# A nanobody against a phage glutaredoxin

The starting design was a 126-residue nanobody, modelled with its long CDR3 loop lying across a glutaredoxin from an unclassified Caudoviricetes phage.

Target: MIKTFYTVYTTSAFECPYCKIALDLLRVYGVDFIVKDINIDAGAREEFLAAGHTKVPQCYREDVLIGGSDKLKEHLRMTLVGAQNEAEIERKTKF

Starting nanobody: QVQLVESGGGPVEAGGSLRLSCAASGRTSGIFLLAWFRQAPGKEREFLSVLNLSSGSTSIADSVKGRFTMSRDPAKITVYLQMNGLKPEDTAVYYCAAERRSEDDDDDEVEIVKDWGQGTQVTVSS

The two are predicted to dock like this:
């Protein structure tokens, strides 16, 4: 079974509204994801810097960079449009 | 403008210890992290540690975990790097960096801007 999996590089060092938007999007779409906080996780920070990033959030699907919150939103809409509608209806009508 | 001044470098014998300091001055509002990096001759700049100025929490790179620790002076914007068990491969210029949030937000990302110090040389002899 192939499992699609997302990673979001975020920071807890300051309030990051686009980081919050990205995480909320992933929750609404109900996909599997992990959060890598570059403020408290040295390994995540090393990965972030090695990839040449200077901005948060940075969203990935598997090993493929999507980008920030608007890029993630567009990606989820284009990739999971049917699943989005069905998942949201299911969650809202699930008891 | 932010100014970062590193100090405490110098020659040291293998197995020895050094404590580096980094003092931030100037326009320090908006700095949320101070970090240590190093650059050995012919190599890329390597992340070592980071300290959040609000919470005091730290993170240390795996390569130096157990030997290096980062701390701060609670009264001022000064951080320290305690380096123990030094090895010849620790020879490098050690840089302090200040990280702040850019005031120019993108549509979907926040830029983190780094300001760098001039560096302090650490030389570990066998």

Residues are numbered sequentially along each chain, without an antibody numbering scheme. CDR3 ran past the target's F14 and Y18, along its T54–V56 loop, and out to the helix beginning at S69. CDR1 and CDR2 faced target A13, N39 and R45, while the nanobody's framework residues F37 and F47 leaned on target L49.

All structures and outcomes here came from computational prediction, and none was measured. Each round modified the baseline, the best design up to that point.

## Target N39, R45 and the T54–V56 loop

Round 1 paired N52->K + E99->L. In CDR2, N52 had hydrogen-bonded to target N39, and in CDR3, E99 had formed a salt bridge with target R45. Predicted affinity fell sharply, and the model could not place the nanobody reliably. Losing either polar pairing could have been responsible.

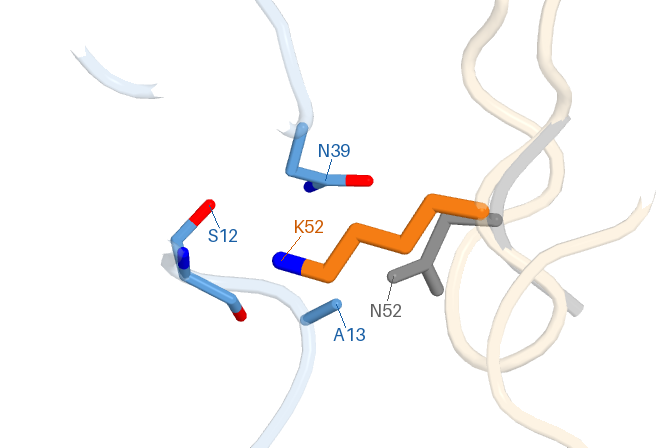
N52->K near target S12, A13 and N39, with the variant laid onto the earlier pose (old side chain gray, new one orange, target residues blue). Here and below, any dashes link polar atoms that lie close in one sampled model; a bond that most other predictions lack is treated as absent in the text.

Round 2 made the replacement I112->V in CDR3. The isoleucine had rested against target F14 and V56, with a backbone hydrogen bond to that of T54. The variant came out far behind in the prediction, with no dependable pose. Valine is only one carbon smaller, which suggests that this hydrophobic spot needed filling closely.

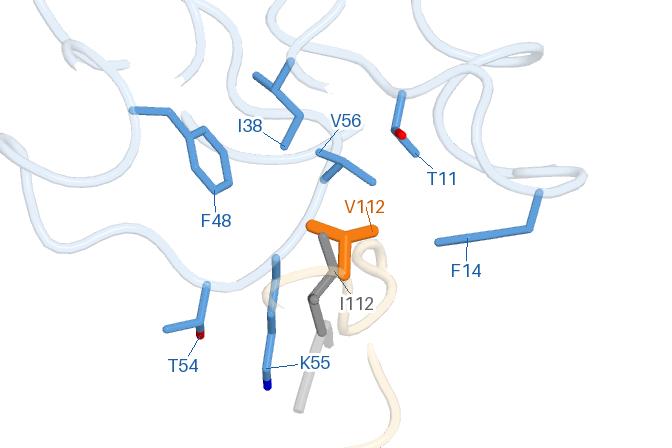
I112->V among target F14, I38, T54 and V56.

## CDR3 from target Y18 to the helices

In round 3, D105->E lengthened an acidic residue that had only grazed target Y18. Predicted binding was essentially unchanged. The glutamate made no lasting contact, so this position probably contributed little.

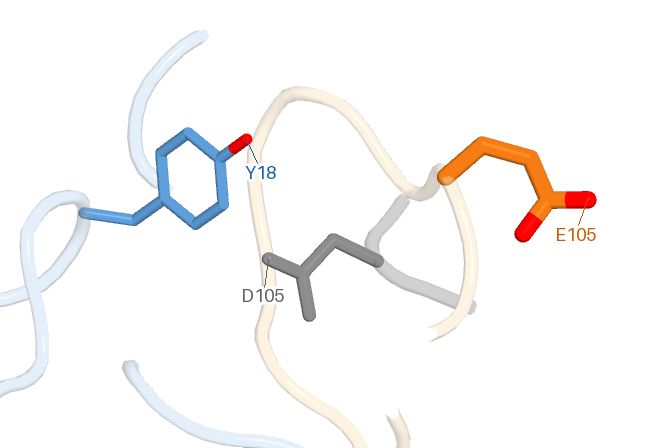
D105->E beside target Y18.

Round 4 tried D108->L. The aspartate had nestled against target G68, S69 and D70, hydrogen-bonding through its backbone to S69 and through its side chain to the backbone of D70 and K71. The replacement was expected to hurt badly, and no convincing pose emerged. The start of a helix exposes backbone NH groups that welcome a carboxylate. Leucine cannot accept their hydrogen bonds, a loss that apparently outweighed any relief from repulsion by target D70.

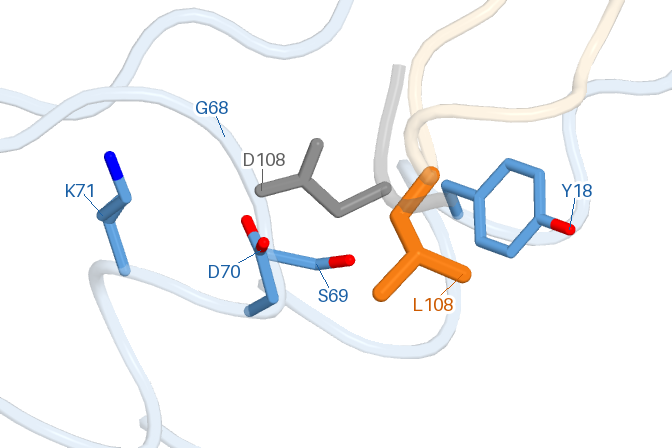
D108->L beside target G68, S69, D70 and K71.

Round 5 introduced E99->Y alone, replacing the salt-bridge partner of target R45. This design was predicted to bind far more weakly, and its placement was uncertain. Tyrosine, like the leucine of round 1, lacks a negative charge, so both results fit a need for an acid facing the arginine.

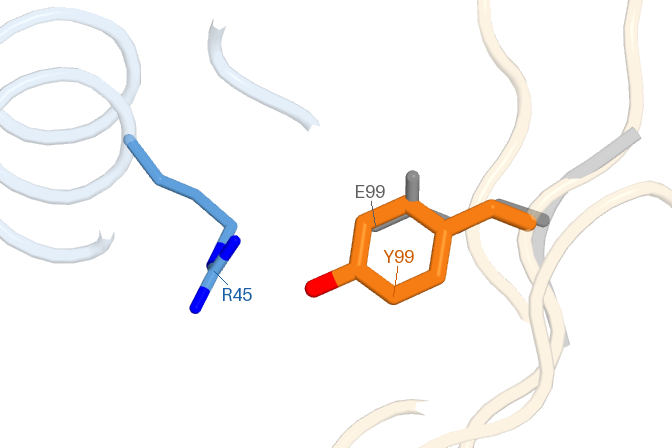
E99->Y opposite target R45.

Round 6, E109->D, shortened a side chain that had touched target K55 and G68 and hydrogen-bonded to Q58. The prediction put it level with the baseline. The aspartate kept only the K55 contact, and the neighbouring binder residue D108 lost its bond to the backbone of target D70. Those particular contacts seemed dispensable, at least with an acid still near K55.

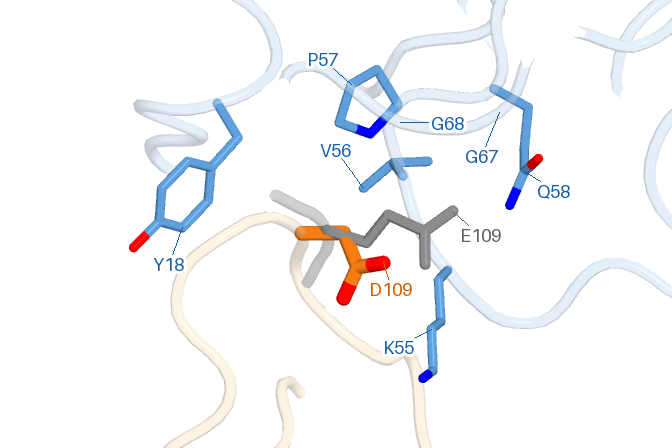
E109->D near target K55, Q58 and G68.

Round 7 brought V110->W to a residue that had sat against target F14 and Y18, its backbone bonded to that of V56. Predicted affinity dropped steeply, and the model found no trustworthy arrangement. Tryptophan was probably too large to fit while preserving that backbone pairing.

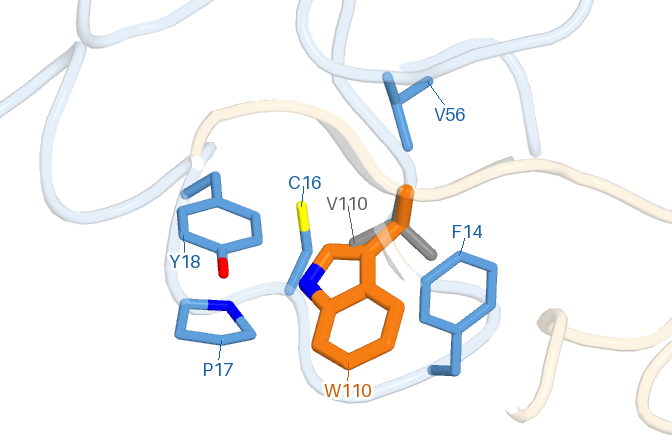
V110->W among target F14, C16, P17, Y18 and V56.

In round 8, R101->S removed an arginine that had lain against target F14 and hydrogen-bonded to the backbone of E15. It was expected neither to help nor to hurt. Serine still touched F14, and the lost bond appeared to matter little.

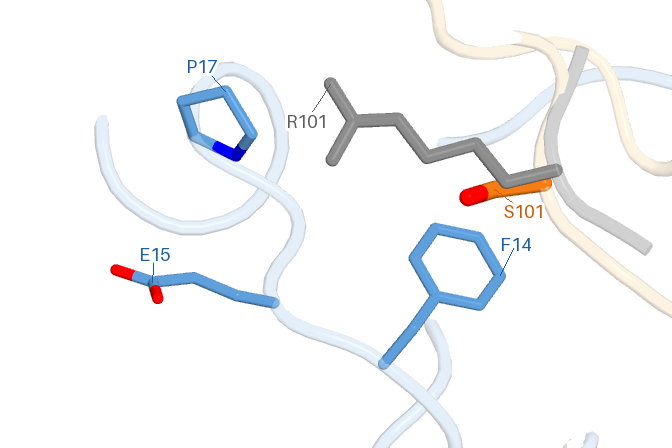
R101->S near target F14, E15 and P17.

## CDR1, CDR2 and the patch around target C16

Round 9 tested L33->F in CDR1, where leucine had contacted target A13. Predicted affinity held steady. The phenylalanine met target R45 instead, perhaps trading one modest contact for another.

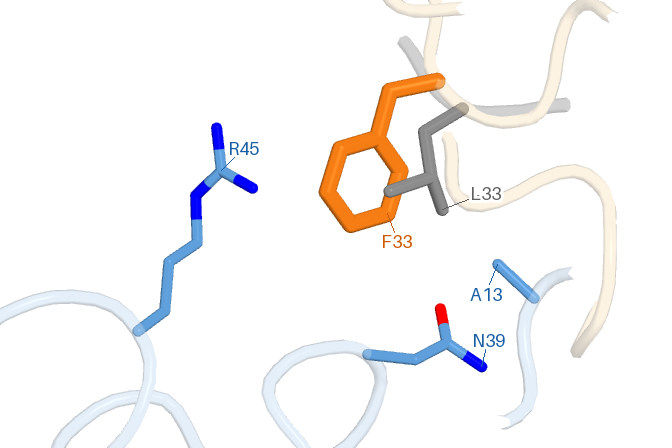
L33->F near target A13, N39 and R45.

Round 10 combined V50->I + V110->I. V50 in CDR2 had touched target R45, and V110 had touched F14 and Y18 while pairing with the V56 backbone. The design came out ahead in the prediction and became the baseline. Both isoleucines kept the old contacts, with I50 also reaching target N39 and I110 reaching C16. Binder E109 gained a salt bridge with target K55 as well. Slightly larger side chains plausibly filled spare room, where tryptophan at 110 had overshot, but neither replacement was tested alone.

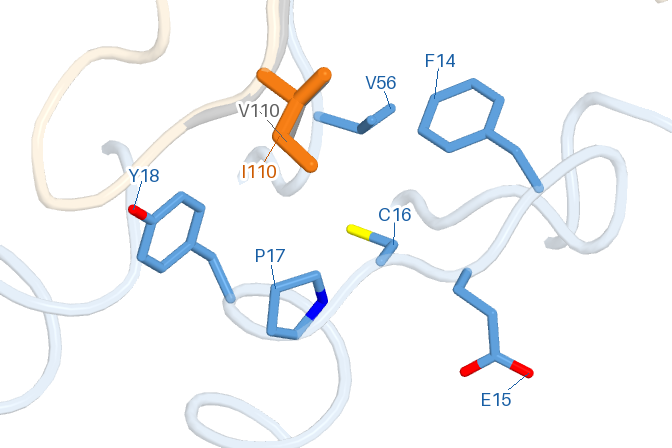
V110->I among target F14, C16, P17, Y18 and V56.

Round 11 made N52->D, at the residue hydrogen-bonded to target N39. The variant was predicted to bind more tightly and was carried forward. The N39 bond remained, although binder S59 lost one to the backbone of target A42. A carboxylate may accept a stronger hydrogen bond from the N39 amide, something the lysine of round 1 could not accept at all.

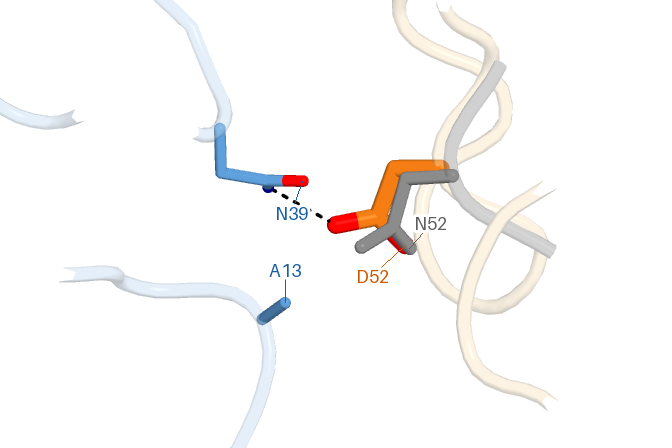
N52->D beside target A13 and N39.

Round 12, G30->S, altered a CDR1 position with no persistent target contact. The prediction showed no real difference, and the baseline stayed. Serine also remained clear of the target. Elsewhere, binder S59 moved its hydrogen bond from the backbone of target I40 to that of A42 and stopped resting against A42, apparently at no cost.

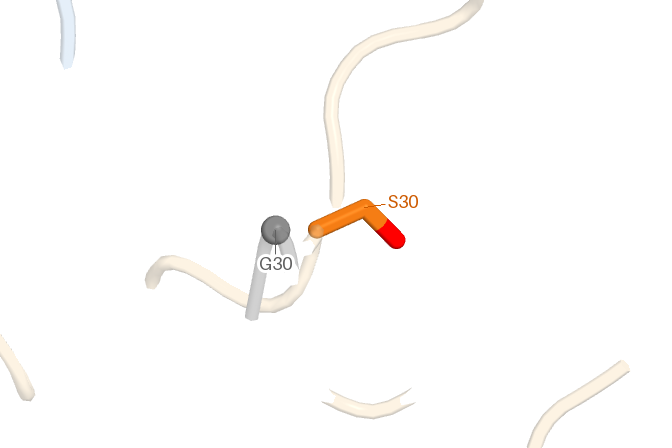
G30->S, with no target residue close enough to be drawn.

## CDR3 and the pocket of contacts near target N39

Round 13 applied I112->V to the updated baseline, where I112 still touched target F14 and V56 and paired with the T54 backbone. Predicted binding was much weaker, and once more the pose was unresolved. The gains elsewhere evidently could not make up for the smaller side chain.

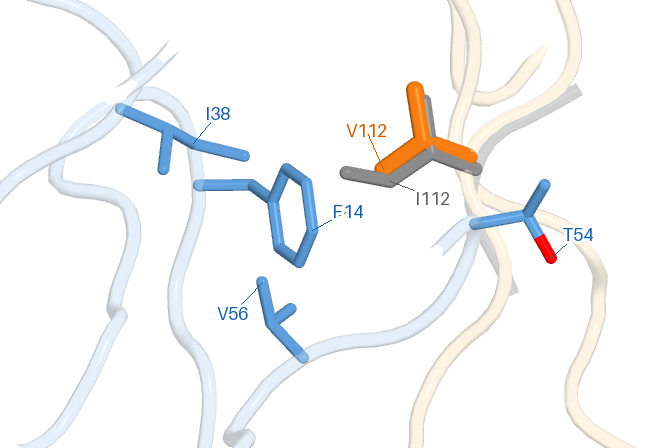
I112->V near target F14, I38, T54 and V56.

In round 14, D107->E extended an acid that had lain close to the like-charged target D70. The design fell far behind in the prediction. E107 remained near D70 and gained a backbone hydrogen bond to target Y18, but binder F37 lost contact with target L49, and binder F47 with R45 and E46. The longer acid may have shifted the whole nanobody, although the local contacts did not explain how.

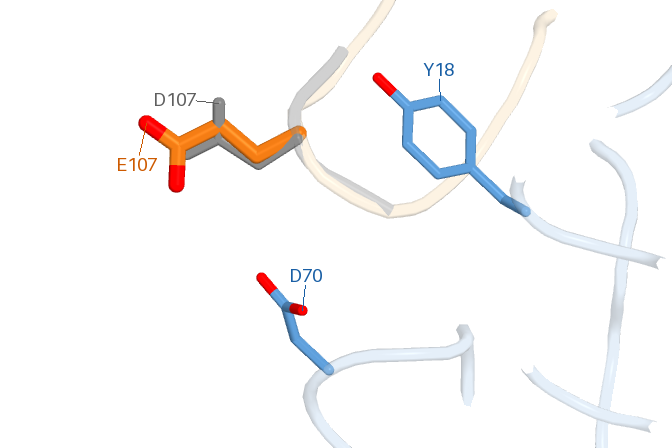
D107->E near target Y18 and D70.

Round 15 tried L33->N, where leucine by then only brushed target N39 and R45. Predicted affinity rose, making this the new baseline. N33 hydrogen-bonded to N39, while binder F47, I50 and S59 lost contacts with target E46, N39 and A42, respectively. A small polar partner for N39 seemed to offer what neither leucine nor phenylalanine could.

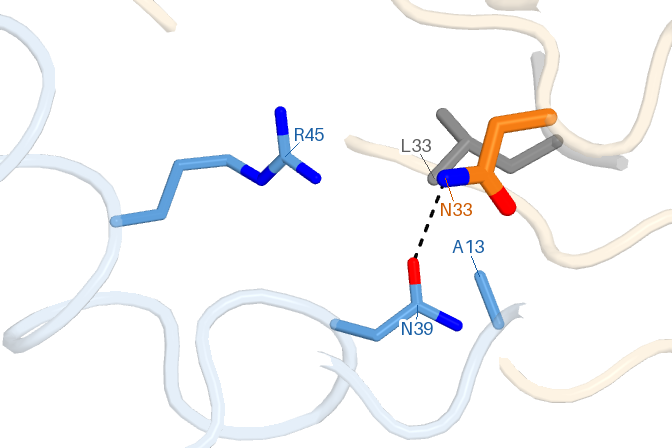
L33->N near target A13, N39 and R45.

Round 16 made D108->W, replacing the aspartate that lay against target G68–D70 and bonded to the S69 and D70 backbone. The replacement was expected to hurt greatly. Tryptophan ended up at target F14, away from the helix. Binder R101 and E109 lost their bonds to the backbone of target E15 and G68, respectively, and binder I110 left target P17. As with leucine, removing the carboxylate probably unmoored this part of CDR3.

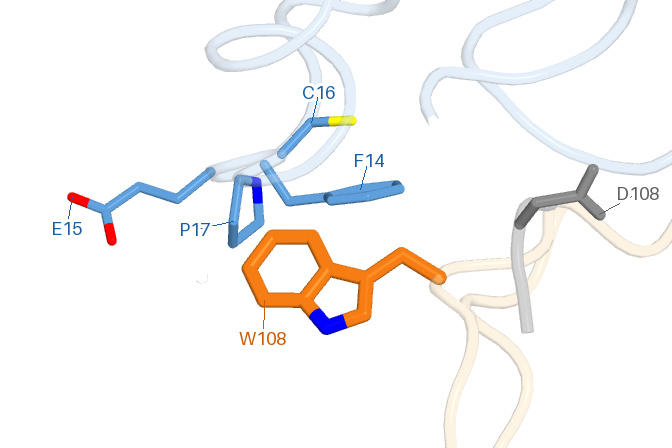
D108->W near target F14, E15, C16 and P17, with the old binder laid onto the new pose.

## The complete interface

The best design, from round 15, carried L33->N + V50->I + N52->D + V110->I. It was predicted to bind far more tightly than the starting nanobody, with a confidently modelled interface.

Final nanobody: QVQLVESGGGPVEAGGSLRLSCAASGRTSGIFNLAWFRQAPGKEREFLSILDLSSGSTSIADSVKGRFTMSRDPAKITVYLQMNGLKPEDTAVYYCAAERRSEDDDDDEIEIVKDWGQGTQVTVSS

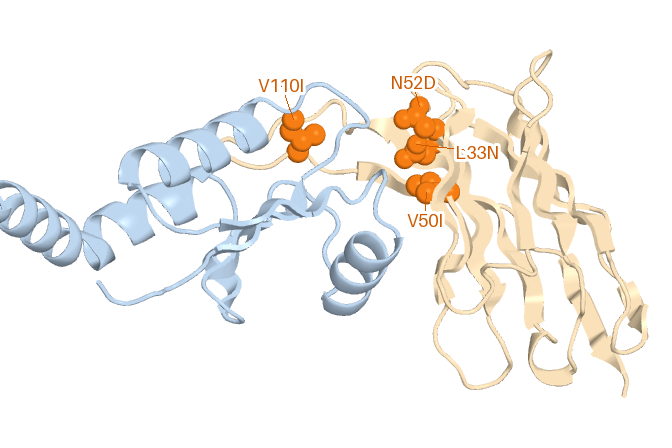
The final complex, with the target pale blue, the binder pale orange and side chains that differ from the start as orange spheres.

## What this target wants from a binder

The predictions favored closely fitted aliphatic side chains around target F14, Y18 and V56, with the binder's backbone paired to T54 and V56. That meant isoleucine at binder position 112 and valine or isoleucine at 110, where isoleucine came out ahead only alongside I50. They also favored glutamate at 99 facing target R45, aspartate at 108 against the start of the S69 helix, and short hydrogen-bonding residues, N33 and D52, at target N39. Binder F32, F37 and F47 supplied aromatic contacts but were never varied.

Binder positions 30, 101, 105 and 109 each tolerated the replacement tried. The changes to avoid, by these predictions, were shrinking I112, putting tryptophan at 110, lengthening D107, and exchanging the acid at 99 or 108 for a hydrophobic or aromatic side chain.